The binder covers a largely helical surface on a DUF3173 domain-containing protein from Lactobacillales. The helices present a mixture of hydrophobic and polar side chains, and the adjoining loops offer backbone groups for hydrogen bonding. The binder is an antibody Fv, with residues numbered sequentially along each chain.

Target sequence: MQSSVVTKEELIRMGFRPNQAKTILHEARQIMVKNGKKYWANPRLQVAPRAIIEDVILGIPLDKGDNDDCN

Starting design: VH: QVQLQQSGPRLVRPSQTLSLTCAISGDSVSNTNVIWSWIRQSPSRGLEWLGRTYYLSAWLDDYAVSVKSRITVNPDTSRNQFTLQLNSVTPEDTALYYCARLVLNSGKILKLIMYWGQGTLVTVSS VL: QSALTQPASVSGSPGQSITISCTGTSSQSLDLYFVSWYQQHPDKAPKVLLYEASKRPSGVSSRFSGSKSGNTASLTISGLQAEDQADYHCSSNLNSRTRVFGGGTKLTVL

This is the structural model for those sequences.
Amino acid sequence: MQSSVVTKEELIRMGFRPNQAKTILHEARQIMVKNGKKYWANPRLQVAPRAIIEDVILGIPLDKGDNDDCN
Amino acid sequence: QVQLQQSGPRLVRPSQTLSLTCAISGDSVSNTNVIWSWIRQSPSRGLEWLGRTYYLSAWLDDYAVSVKSRITVNPDTSRNQFTLQLNSVTPEDTALYYCARLVLNSGKILKLIMYWGQGTLVTVSS
Amino acid sequence: QSALTQPASVSGSPGQSITISCTGTSSQSLDLYFVSWYQQHPDKAPKVLLYEASKRPSGVSSRFSGSKSGNTASLTISGLQAEDQADYHCSSNLNSRTRVFGGGTKLTVL
Repeated sequence: MQSSVVTKEELIRMGFRPNQAKTILHEARQIMVKNGKKYWANPRLQVAPRAIIEDVILGIPLDKGDNDDCN
Repeated sequence: QVQLQQSGPRLVRPSQTLSLTCAISGDSVSNTNVIWSWIRQSPSRGLEWLGRTYYLSAWLDDYAVSVKSRITVNPDTSRNQFTLQLNSVTPEDTALYYCARLVLNSGKILKLIMYWGQGTLVTVSS
Repeated sequence: QSALTQPASVSGSPGQSITISCTGTSSQSLDLYFVSWYQQHPDKAPKVLLYEASKRPSGVSSRFSGSKSGNTASLTISGLQAEDQADYHCSSNLNSRTRVFGGGTKLTVL
């Protein structure tokens, strides 16, 4: 089972460049903050919500559907 | 400038396979910043997203639930194109078919900028 | 029924402003931050007007503007002109696997 949060390393493994990965994480956290979830404004956070990245920002799954048919 | 040129038959018989091709110039089908899509349009259903193929470390695809059992979208890197196959067509598959290029800008995520091919009207009838 | 609902038609006179709505039917997965709008003239392919709810690509008139509030995105056309007569479509991610289009809105300029 995949985590509810996403790391920079996970995005890089998917093929995003390091600066793109950083931007994706920042945008996902900012969406949470704009929706009143102030926890995500914490500058120490290195992760962002998986659902926001997959469903809202990218519109693609991050797990690549290895051998799992739950796609 | 990137251009999408569609080709394929305009008439398909019921139960046969509809096959369309979208040739790409000015970009690579393997471009990791682009998602290659098929959309169709009919008076009764409007614009209907059918499916996509894209490359992120591996080739990936996703399909609309309504056609998932019948559709395949394939990249062709040697010819720099991508194709649509829709099996077991019925007259309800009659529509104007578009291929499309969905672009992600460098440093920004713009999931919603779509550039469209010219369209191919496909009629399914006896 | 599409997951994005648009009015079937709207009309206006030259010089007026009109607004076309696009409302999501799911409160959890359809966040309209990344909604896009496409203009389609008869016998032409759609072309982008707005992305990321309100951003205009180069070459799109500032008469076209967009906004979102809650589960509704809006396209506003100010200073309505005859060439604005067209179909207008909104689109968004439905989830991490699929995209969706609204049913489309026919704009008539009277």

At the start, heavy-chain R52 and light-chain N93 hydrogen-bond to the target backbone at G59 and V56, respectively. Heavy-chain Y54 rests against target I60, while light-chain Y33 and F34 meet target I31 and I57. All structures here are predicted, and every effect on binding is computed from them rather than measured. Each round mutates the incumbent, the best design so far, and is judged against it.

## Round 1

Following light-chain R97→K, the binder is predicted to bind more weakly. The arginine only grazes target G59 and P61, and the lysine variant cannot be placed reliably on the target. Such marginal contacts do not explain the loss, and the starting design remains the incumbent.

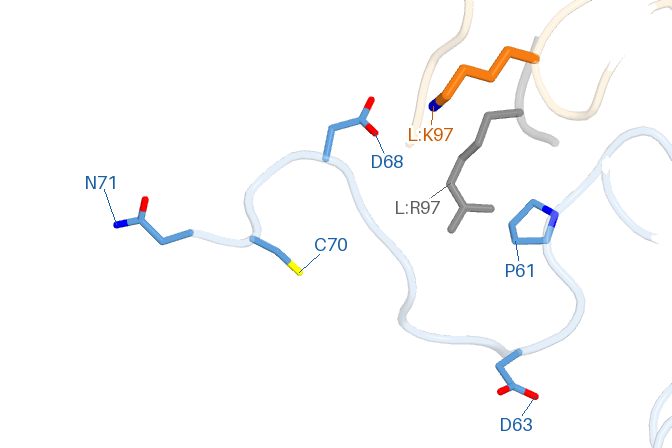
Light-chain R97→K is shown with the old side chain in gray, the new one in orange, and target P61, D63, D68, C70 and N71 in blue. Dashes in these pictures mark polar contacts in a single prediction; some don't hold up in repeat predictions, and the text doesn't count them.

## Round 2

Once heavy-chain R52→G/light-chain R97→K is introduced, the design becomes a far weaker binder in the prediction, with an uncertain pose. Glycine has no side chain to replace the arginine's hydrogen bond to the target G59 backbone. The drop exceeds that for the light-chain mutation alone, which suggests that heavy-chain R52 matters. Neither mutation is kept.

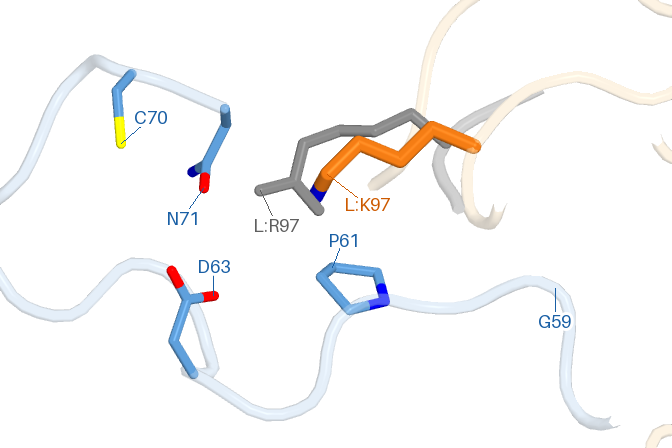
Light-chain R97→K appears near target G59, P61 and D63, with the variant laid onto the earlier design's pose.

## Round 3

The binder is modified through heavy-chain S57→G, and its predicted affinity falls. This CDR-H2 serine makes only glancing contact with target K64, and the variant yields no dependable pose. Glycine may loosen the loop, although the contacts cannot establish this. Serine stays.

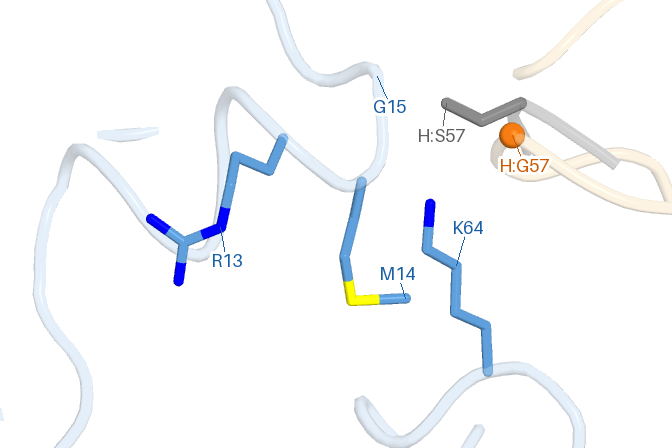
Heavy-chain S57→G is shown with target R13, M14, G15 and K64.

## Round 4

Here heavy-chain L60→R greatly raises predicted binding. In CDR-H2, leucine lies against target K64; arginine keeps that contact and adds a hydrogen bond to the target P61 backbone. The pose shifts, bringing heavy-chain L110 against target I57, and light-chain L30 and S96 against target N35 and D55, respectively. A flexible polar side chain probably suits this charged stretch of the target better than a hydrophobic one. The variant becomes the incumbent.

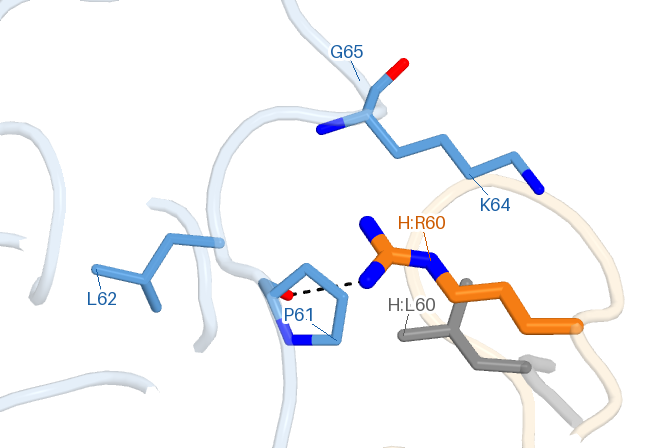
Heavy-chain L60→R is shown with target P61, L62, K64 and G65.

## Round 5

Following light-chain F34→L, modelled binding is weaker. The CDR-L1 phenylalanine spans target I31, V56 and I57, whereas leucine reaches only V56 and I57. Other losses include the hydrogen bond from light-chain N93 to target V56. The broad ring seems to fill this hydrophobic patch better, and it is retained.

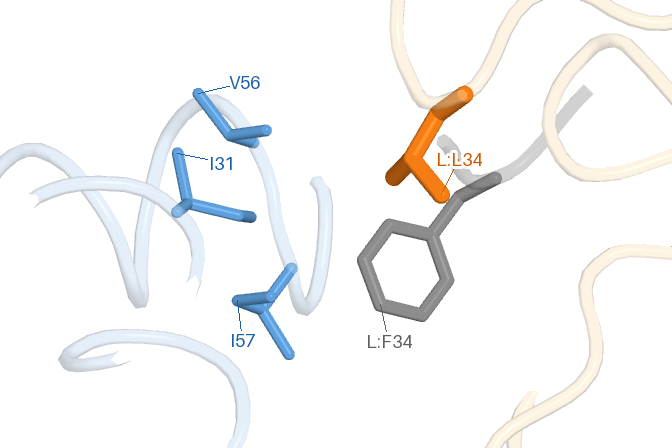
Light-chain F34→L appears beside target I31, V56 and I57.

## Round 6

Once light-chain N95→R is introduced, the design is expected to be a weaker binder. The CDR-L3 asparagine brushes target D55 and G59, but arginine finds no lasting partner. In the shifted pose, heavy-chain N33 gains a hydrogen bond to target Q20 while heavy-chain G107 loses its own, and light-chain S96 leaves target E54. The cost may lie in this rearrangement, and the mutation is dropped.

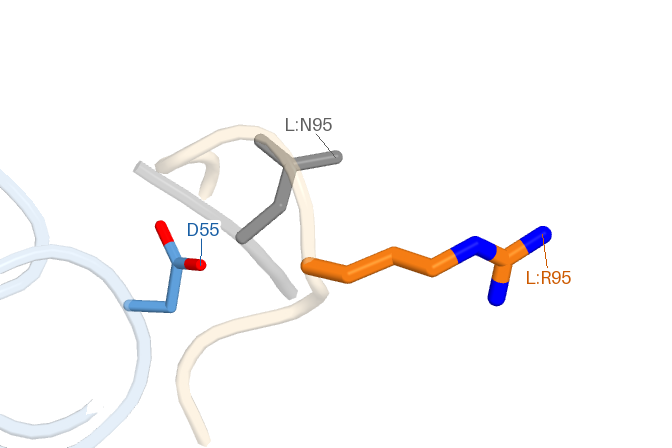
Light-chain N95→R is shown with target D55.

## Round 7

With heavy-chain R60→W, computed affinity falls. Tryptophan still meets target K64 but loses the hydrogen bond to target P61. The pose moves, and light-chain N93 switches its hydrogen bond from the backbone of target V56 to that of D55. A bulky, mostly hydrophobic ring appears ill suited to this polar setting, so arginine stays.

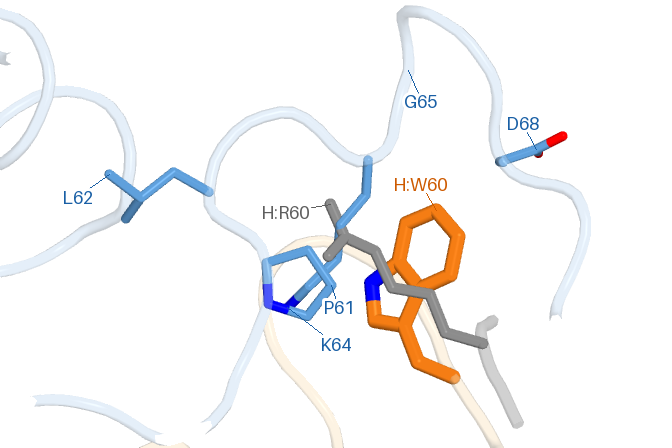
Heavy-chain R60→W appears among target P61, L62, K64, G65 and D68.

## Round 8

Here light-chain N93→F sharply lowers predicted binding. Phenylalanine preserves this CDR-L3 position's contact with target G59, but its ring cannot hydrogen-bond to the target V56 backbone. The binder also shifts, separating light-chain L30 from target N35 and light-chain Y33 from target I31. Added bulk and lost polarity plausibly both contribute, and the incumbent stands.

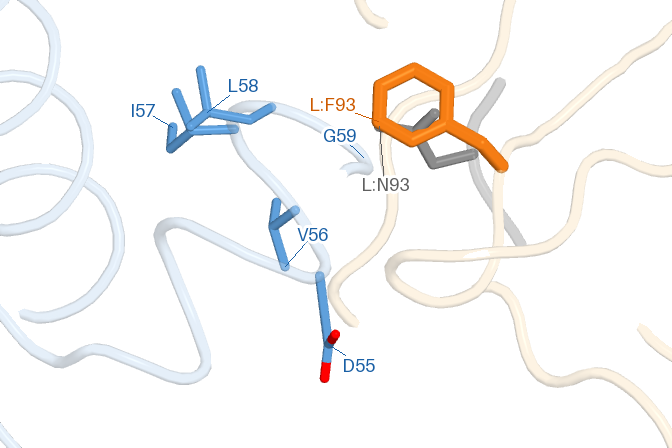
Light-chain N93→F is shown along target D55 to G59.

## Round 9

Following heavy-chain R52→Y, the binder is predicted to hold the target more weakly. Tyrosine in CDR-H2 leans on target I60 instead of hydrogen-bonding to the target G59 backbone. The altered pose creates contacts around target M14 but breaks the bonds from heavy-chain R60 and N105 to target P61 and Q20, respectively. As in round 2, the arginine's reach to the backbone seems valuable, and it is kept.

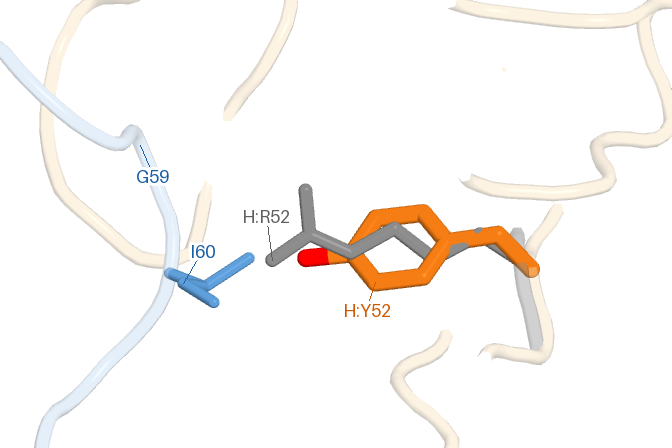
Heavy-chain R52→Y appears with target G59 and I60, with the old binder laid onto the new pose.

## Round 10

Once heavy-chain L56→R/K108→D is introduced, the design becomes a tighter binder in the model. In CDR-H2, leucine touches target M14, whereas arginine hydrogen-bonds to that residue's backbone and lies against target F16. In CDR-H3, lysine scarcely reaches target Q20, whereas aspartate forms a salt bridge with target R17 and contacts target N19.

Better polar complementarity plausibly outweighs the contacts lost by heavy-chain N105, G107 and L110, although neither mutation can be credited alone. Both pass into the new incumbent.

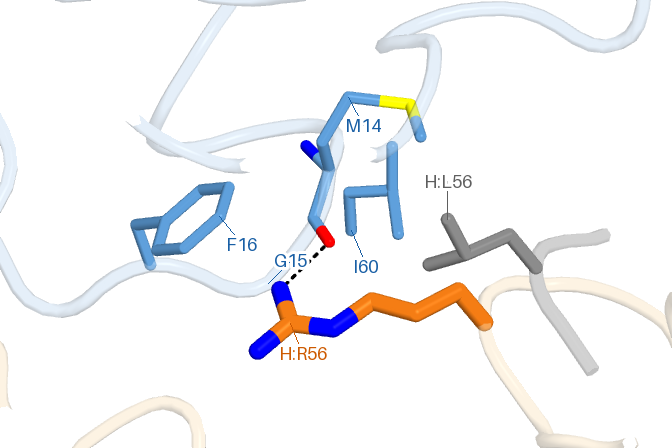
Heavy-chain L56→R is shown with target M14, G15, F16 and I60.

## Round 11

The binder is modified through heavy-chain R60→Q, and its predicted affinity holds about steady. Glutamine stays against target K64 without the hydrogen bond to target P61, and light-chain R97 comes near the like charge of target K64. Neither that bond nor a positive charge at heavy-chain position 60 therefore seems essential in this background. The incumbent is unchanged.

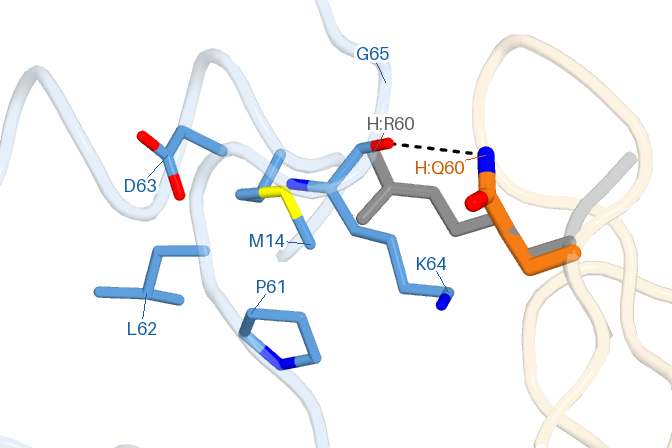
Heavy-chain R60→Q appears with target M14 and P61 to G65.

## Round 12

Here heavy-chain N105→F raises predicted binding. The CDR-H3 asparagine contacts only target Q20, while phenylalanine also covers target F16 and I24, probably burying more hydrophobic surface. Elsewhere, heavy-chain N33 and R56 gain hydrogen bonds to target Q20 and the G15 backbone, respectively, and heavy-chain R60 forms a salt bridge with target D63. Light-chain S96 loses touch with target I60. This variant takes over as the incumbent.

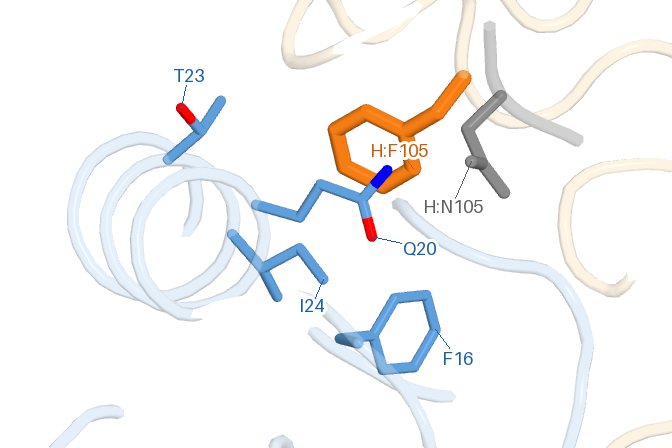
Heavy-chain N105→F is shown with target F16, Q20, T23 and I24.

## Round 13

Following heavy-chain R60→K, the binder is expected to bind about as strongly as before. The salt bridge to target D63 gives way to contact with target K64 and a hydrogen bond to its backbone, while heavy-chain R56 loses its bond to target G15. This region apparently offers alternative partners to a long polar side chain. Arginine is carried forward.

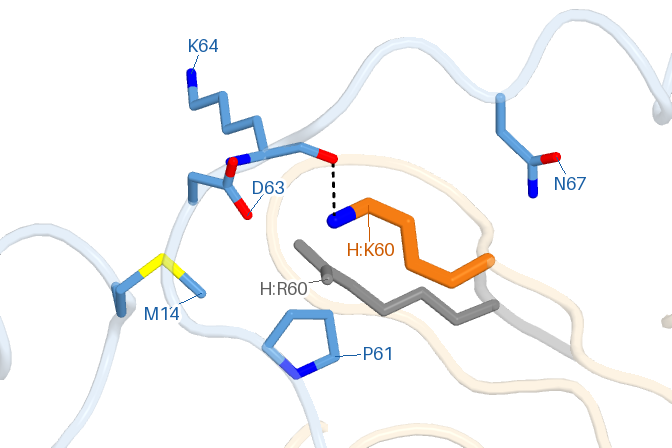
Heavy-chain R60→K appears among target M14, P61, D63, K64 and N67.

## Round 14

Once light-chain Y33→D/R97→K is introduced, predicted binding is neither clearly tighter nor weaker. Aspartate in CDR-L1 keeps the tyrosine's contact with target I31, but gives up target K34 and the hydrogen bond to target N35. Lysine in CDR-L3 merely skims target G59. New contacts, heavy-chain F105 with target T23 and light-chain S96 with target I60, may compensate, but the mutations' effects cannot be separated. Neither is adopted.

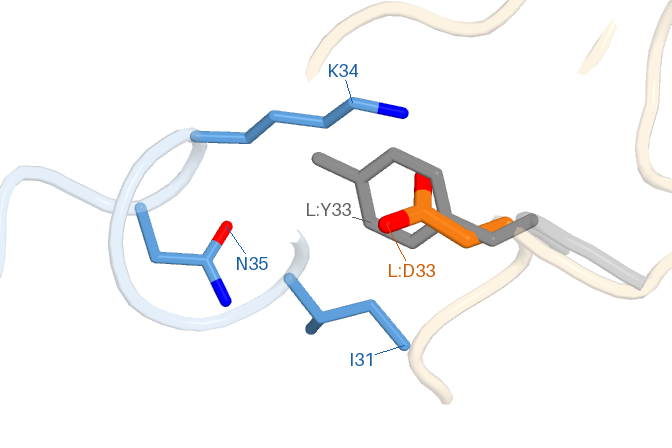
Light-chain Y33→D is shown with target I31, K34 and N35.

## Round 15

With heavy-chain R60→K/F105→I, computed affinity holds roughly steady. Lysine maintains the salt bridge to target D63, while isoleucine retains target Q20 but loses F16 and I24. Among other changes, heavy-chain L110 settles against target T23 and I24, perhaps offsetting the missing ring. The incumbent stands.

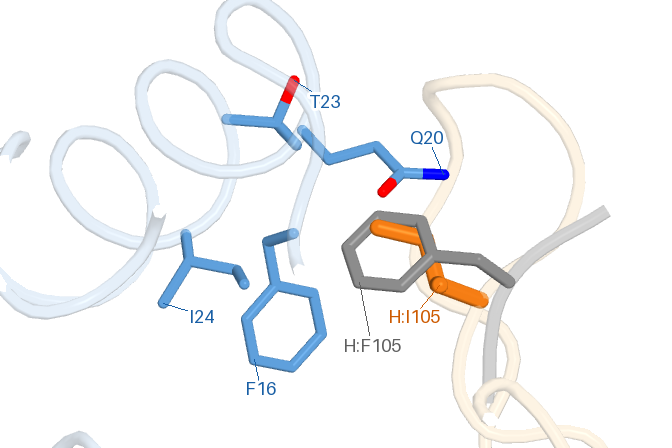
Heavy-chain F105→I appears beside target F16, Q20, T23 and I24.

## The resulting interface

The best design is that of round 12. It carries heavy-chain L56→R/L60→R/N105→F/K108→D and is predicted to bind far more strongly than the start, through a confidently modelled interface.

Final design: VH: QVQLQQSGPRLVRPSQTLSLTCAISGDSVSNTNVIWSWIRQSPSRGLEWLGRTYYRSAWRDDYAVSVKSRITVNPDTSRNQFTLQLNSVTPEDTALYYCARLVLFSGDILKLIMYWGQGTLVTVSS VL: QSALTQPASVSGSPGQSITISCTGTSSQSLDLYFVSWYQQHPDKAPKVLLYEASKRPSGVSSRFSGSKSGNTASLTISGLQAEDQADYHCSSNLNSRTRVFGGGTKLTVL

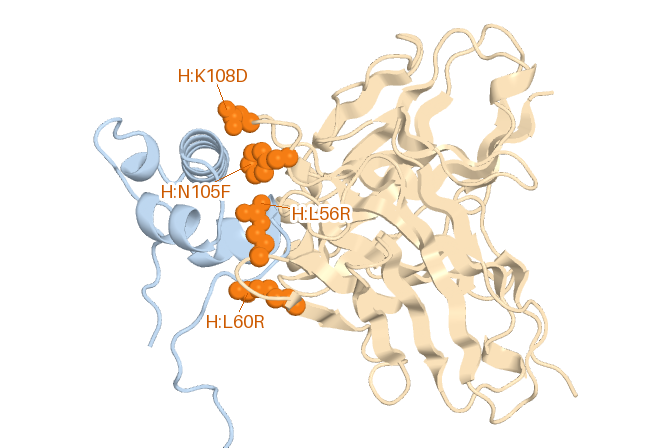
The whole final complex shows the target in pale blue, the binder in pale orange, and side chains that differ from the start as orange spheres.

The predictions favor hydrogen-bond donors facing the target backbone, above all heavy-chain R52 at target G59 and the compact light-chain N93 at target V56 and I57. They also favor hydrophobic cover, from light-chain F34 over target V56 and I57 and from heavy-chain F105 over target F16 and I24, with isoleucine tolerated at the latter position alongside heavy-chain K60. Heavy-chain R56 and D108 are favored as a pair, facing the target M14 backbone and target R17, respectively. Heavy-chain position 60 is best served by a long, flexible polar residue such as arginine, lysine or glutamine.

The predictions argue against leucine or tryptophan at heavy-chain 60, glycine at heavy-chain 52 or 57, leucine at light-chain 34, arginine at light-chain 95, and light-chain R97→K on its own. They also disfavor aromatic rings at heavy-chain 52 and light-chain 93, where added bulk comes at the expense of a hydrogen bond to the target backbone.